Client: What is the target, and where does the binder sit?

Consultant: It is a single-stranded DNA-binding protein from Eubacteriales. A 63-residue minibinder lays its second and third helices against the target's strands and neighbouring loops. All structures here, and the effects of each sequence change, are computed rather than measured.

Client: Here is the target: MINRLNFEGYIEKIIFRNSQVVKFTVVNQVKGKTKKITATLFNRDDLVMLFNSVDNLLGRLVVVMGEIYEQNYKDKKTNEWINTYCVQVDKIVER

And the starting binder: MLNLKEYSPKQQEIIIELYRMALEKESFEELYREADRAGEREGLTQEDVNELFEVIEILIQSQ

A model of the two together, with the target as the first chain:
């Protein structure tokens, strides 16, 4: 079974960071439609360099690669469910 | 320093499960994934889940 996502877009912002994980958003726009995903990157031994580089990639055009999963949460201000597609990142290529 | 009284009842239930998972030596990745999944099940906000992420770091460092 294959679960791979390649998503080209701009790293928009970091929404959470500690010593073990960084969550950030990646956005693109195709034909006037904005697409956004949430990326999760764990500070694994084989990903340390990538984990440490995310801040320097803010605002840059990248391809984010990894395993896709869905996560939903409730927006406190609007009280509406927000459906978010997420990727557990194992590679980022700067364009 | 973890003070459970600072968290909502739903967050407290999740923290207890995260603590159990940490004692059973689940990988840190699984703890973060469980916080995401449990937060979704309970209808928590993204900020509430981020607080659980901070708790996970404390739990792992205290091991």

What does N50M do in the binder's third helix?

Consultant: N50 rests against target F16. The substitution brings a large predicted gain and enters the parent sequence, the best design so far. Methionine reaches both target I15 and F16, and probably suits this hydrophobic patch better than a short amide.

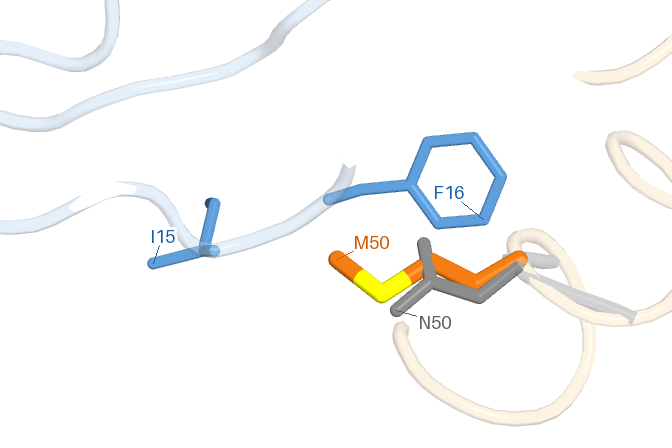
N50M beside target I15 and F16, with the old side chain gray, the new one orange and target residues blue. These views use one predicted model apiece and draw its polar contacts as dashes; the text goes by what most predictions agree on, which may be fewer bonds.

Client: And R33H, in the second helix?

Consultant: R33 hydrogen-bonds to target Q88. Predicted binding is much weaker, so arginine stays. Histidine keeps that bond and adds contact with target F42, leaving the loss unexplained.

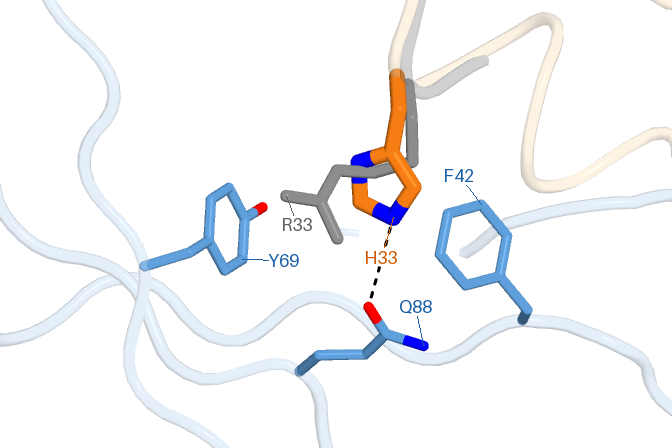
R33H near target F42, Y69 and Q88.

Client: What about F28V, on the same helix?

Consultant: F28 lies against target Q20 and F42. Predicted binding is essentially unchanged, and the parent sequence stands. Valine retains only Q20, suggesting that this F42 contact is dispensable.

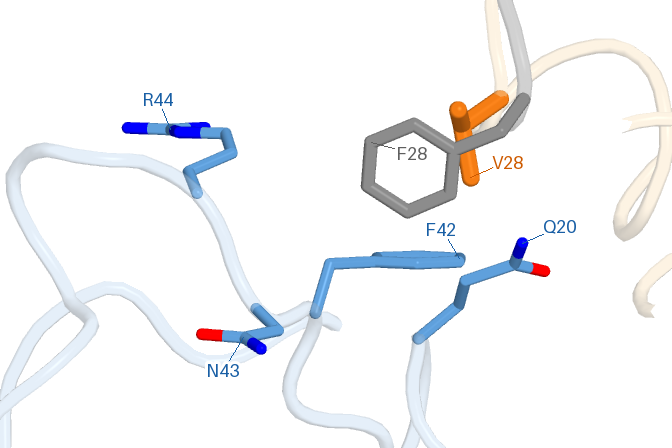
F28V with target Q20, F42, N43 and R44.

Client: How does R33D fare?

Consultant: It replaces the arginine bonded to target Q88, and is predicted to impair binding severely. The variant cannot be placed reliably on the target and is dropped. Taken with histidine, it suggests that length or positive charge matters here.

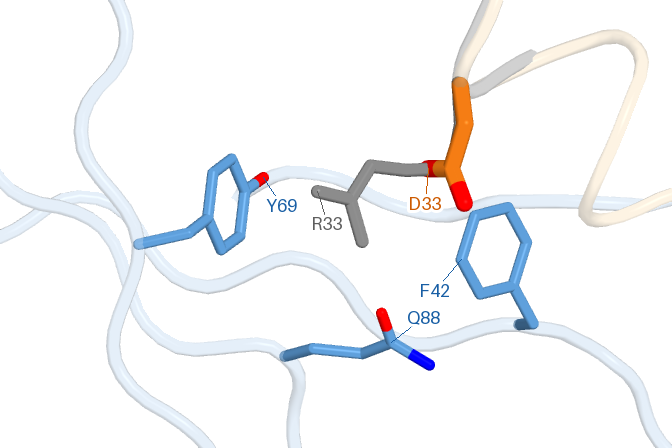
R33D overlaid on the earlier pose, near target F42, Y69 and Q88.

Client: And D36E, also in the second helix?

Consultant: D36 touches target Q71 and makes a backbone hydrogen bond with it. The substitution is predicted to strengthen binding and is kept. Glutamate still touches Q71, forms a salt bridge with target K23, and meets target Y69 through packing and a hydrogen bond. Its extra carbon probably brings the charge within better reach.

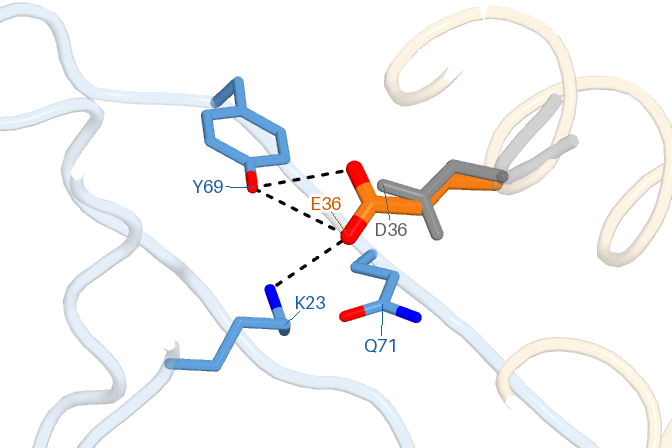
D36E among target K23, Y69 and Q71.

Client: What happens with E36Q?

Consultant: E36 engages target K23, Y69 and Q71. The predicted loss is large, so glutamate remains. Glutamine merely grazes Q71. Since the two are similar in size, the negative charge appears to be what counts.

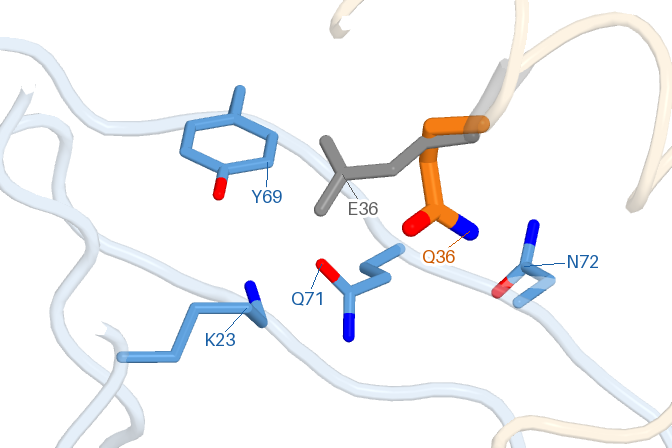
E36Q with target K23, Y69, Q71 and N72.

Client: What about E40Y with T45D?

Consultant: E40, in the second helix, hydrogen-bonds to the backbone and side chain of target N72 and touches target W81. The binder's loop residue T45 meets target K76. The pair is predicted to weaken binding greatly and is discarded. Tyrosine lies on target Q71 and Y73, aspartate hardly reaches K76, and binder L44 loses its backbone bond to target K74. Either substitution could be responsible.

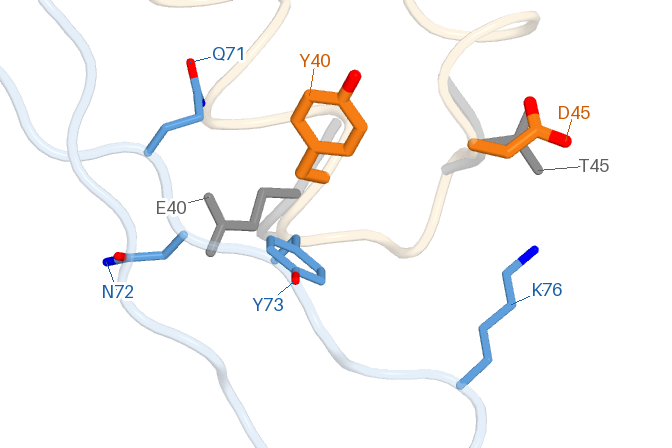
E40Y and T45D near target Q71, N72, Y73 and K76, with the old binder overlaid on the new pose.

Client: And E40R?

Consultant: This replaces the glutamate contacting target N72 and W81. Predicted binding is far weaker, and E40 stays. No dependable bound arrangement emerges, perhaps because arginine cannot accept hydrogen bonds as glutamate does.

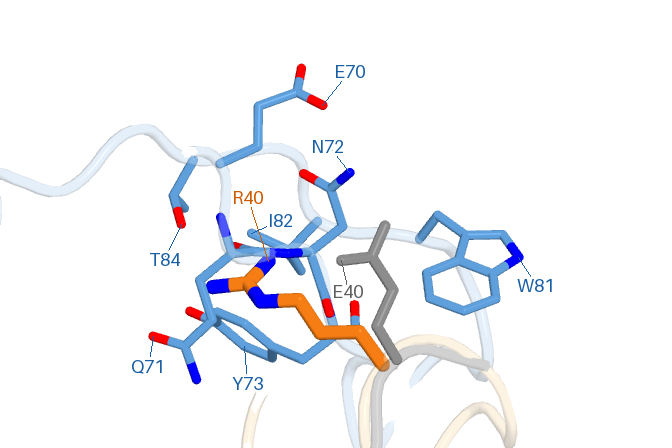
E40R overlaid on the earlier pose, near target Q71, N72, Y73 and W81.

Client: What does E40Y do alone?

Consultant: The same contacts with target N72 and W81 are at stake. The result is a large predicted loss, leaving the parent sequence unchanged. The binder's placement becomes uncertain, and tyrosine evidently does harm without T45D.

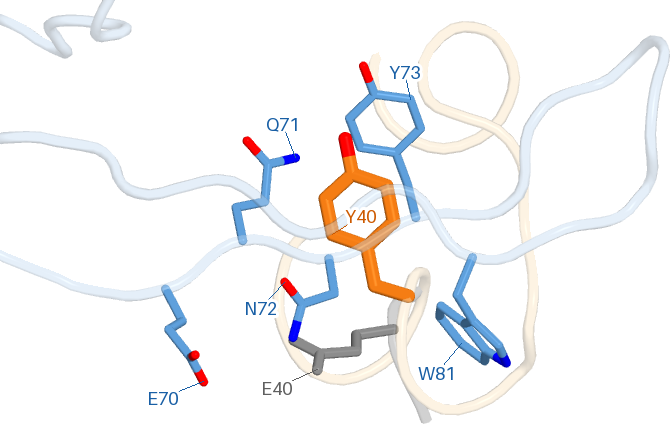
E40Y overlaid on the earlier pose, near target Q71, N72, Y73 and W81.

Client: How about G43Y with F53Y?

Consultant: G43, in the loop, skims target K74 and W81, while F53, in the third helix, presses on target F16 and K23. Together the substitutions are predicted to impair binding, so neither is kept. Y43 contacts W81, and Y53 adds a hydrogen bond to target Q71, but binder E36 loses its bond to target Y69. That may offset the additions, though neither substitution is isolated.

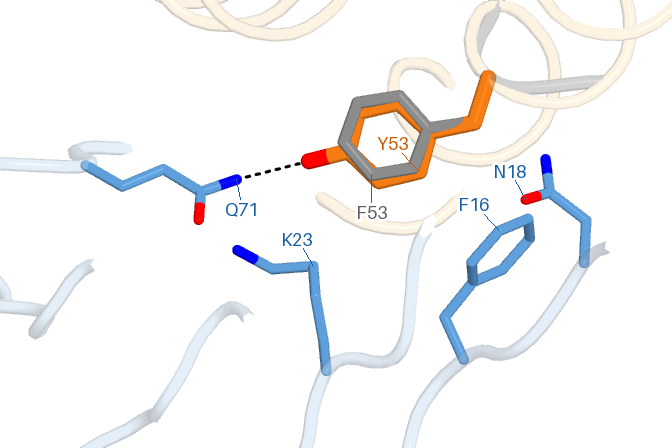
F53Y beside target F16, N18, K23 and Q71.

Client: And Q46L with F53I?

Consultant: Q46, in the third helix, sits against target Y73, and F53 against target F16 and K23. Predicted binding is weaker, and both are set aside. Leucine keeps Y73, isoleucine loses K23, and contacts shift along the second helix. The smaller side chain at 53 is a plausible but unproven cause.

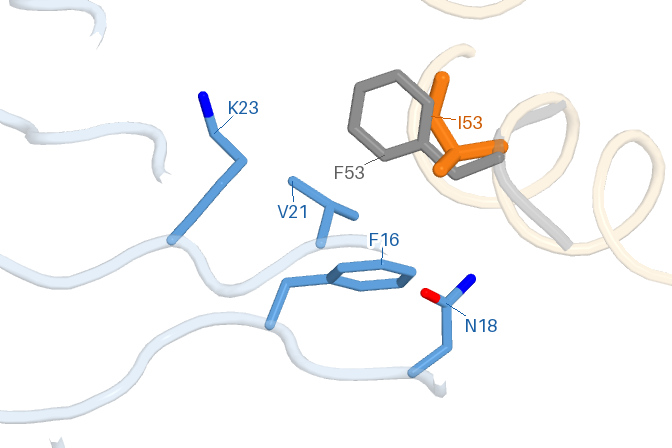
F53I beside target F16, N18, V21 and K23.

Client: What comes of M50F with Q61G?

Consultant: M50 covers target I15 and F16, and Q61, late in the third helix, hydrogen-bonds to target S19. This variant is predicted to improve binding and becomes the parent sequence. F50 keeps both contacts and adds target K23, G61 has no lasting contact, and binder F53 gains a backbone hydrogen bond to target N18. The ring's broader coverage may be the reason, but Q61G could contribute.

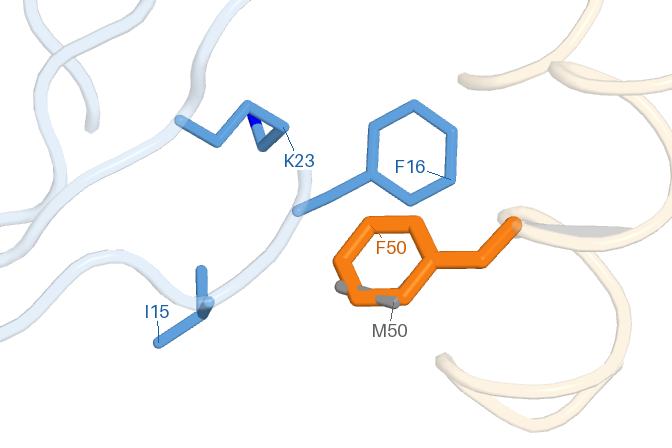
M50F against target I15, F16 and K23.

Client: And F50I?

Consultant: F50 spans target I15, F16 and K23. There is a predicted loss, so phenylalanine stays. Isoleucine touches only F16, suggesting that reach matters as well as hydrophobicity.

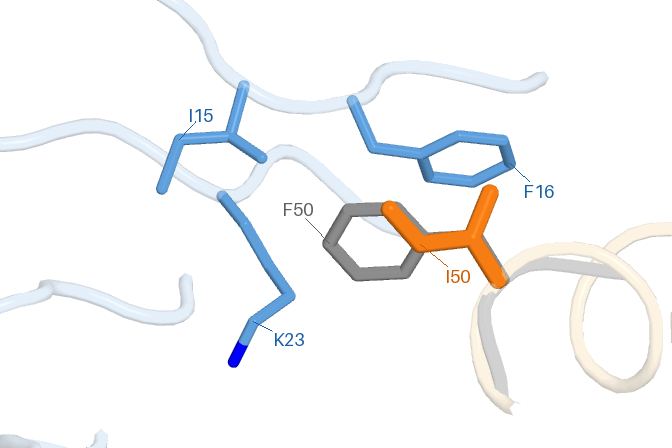
F50I against target I15, F16 and K23.

Client: What about E40F?

Consultant: E40 still holds target N72 and touches W81. The substitution is predicted to weaken binding sharply and is rejected. Phenylalanine settles on target Q71 and Y73, and binder L44's backbone bond to target K74 disappears. Every replacement tried here points to a need for glutamate's hydrogen bonds.

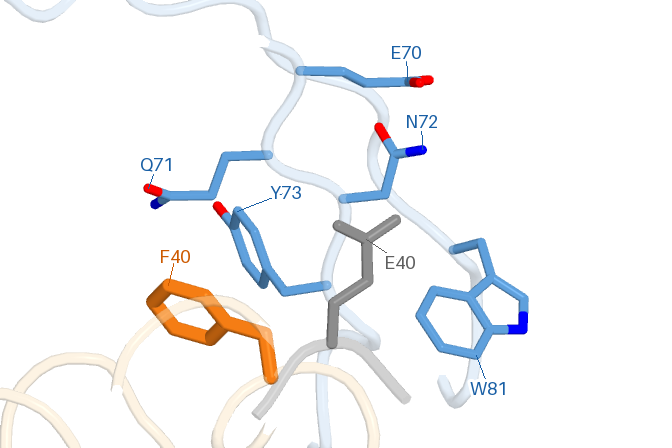
E40F near target Q71, N72, Y73 and W81.

Client: And E57Y, in the third helix?

Consultant: E57 touches target N18 and hydrogen-bonds to the backbone and side chain of target S19. Predicted binding is much weaker, so E57 is retained. Tyrosine moves onto target Q20, while binder Y32 loses its bonds to N18 and Q20. The bulky ring probably disrupts this polar network.

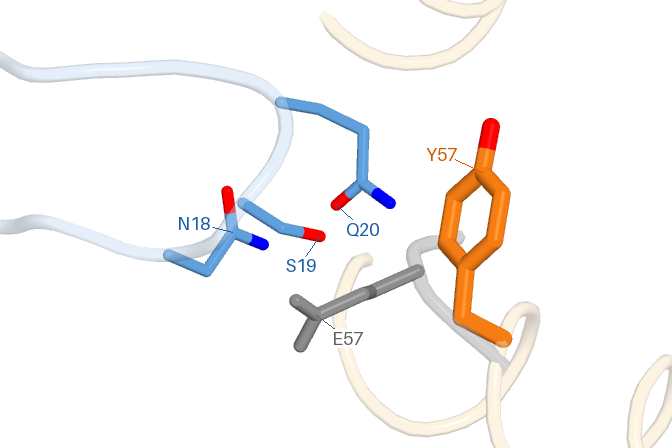
E57Y beside target N18, S19 and Q20.

Client: How does A35L with F50H fare?

Consultant: A35, in the second helix, has no consistent target contact, while F50 covers target I15, F16 and K23. A large predicted loss rules the pair out. Leucine also lacks steady contact, histidine keeps only F16, and binder F28 and E29 lose packing. Histidine's polarity may suit the patch poorly, though leucine could also disturb the helices.

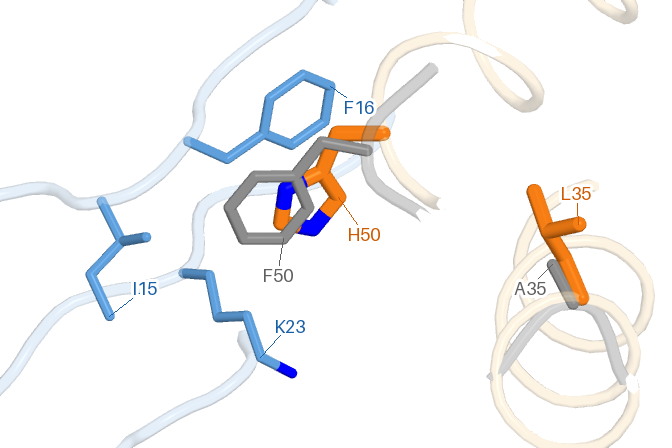
F50H and A35L, with target I15, F16 and K23.

Client: Which design is best overall?

Consultant: The one carrying D36E, N50F and Q61G. Its interface is confidently modelled, and its predicted binding is far stronger than the starting binder's: MLNLKEYSPKQQEIIIELYRMALEKESFEELYREAERAGEREGLTQEDVFELFEVIEILIGSQ

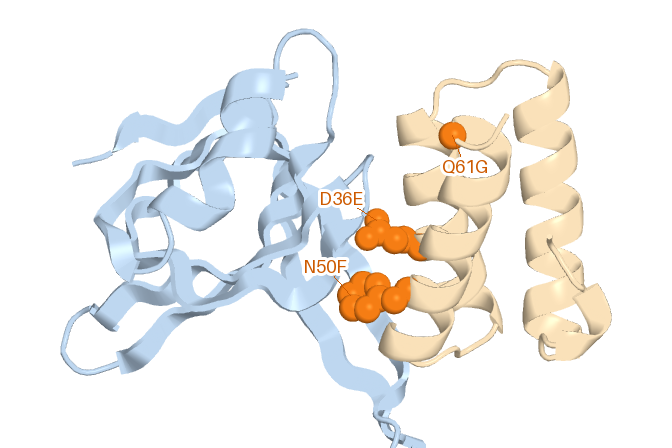
The final complex, with the target pale blue, the binder pale orange and side chains that differ from the start as orange spheres.

Client: So what does this target want from a binder?

Consultant: The predictions favor a large hydrophobic side chain at binder position 50, covering target I15 and F16, and more tentatively phenylalanine at 53. They favor glutamate at 36 for target K23 and Y69, at 40 for target N72, and at 57 for target S19. Arginine is preferred at 33, for unclear reasons, while 28 tolerates valine. Binder Y32 bonds to target N18 and Q20, but is never varied.

They disfavor removing the charge at 36, putting aromatic rings or arginine at 40, tyrosine at 57, histidine or aspartate at 33, and short or polar side chains at 50.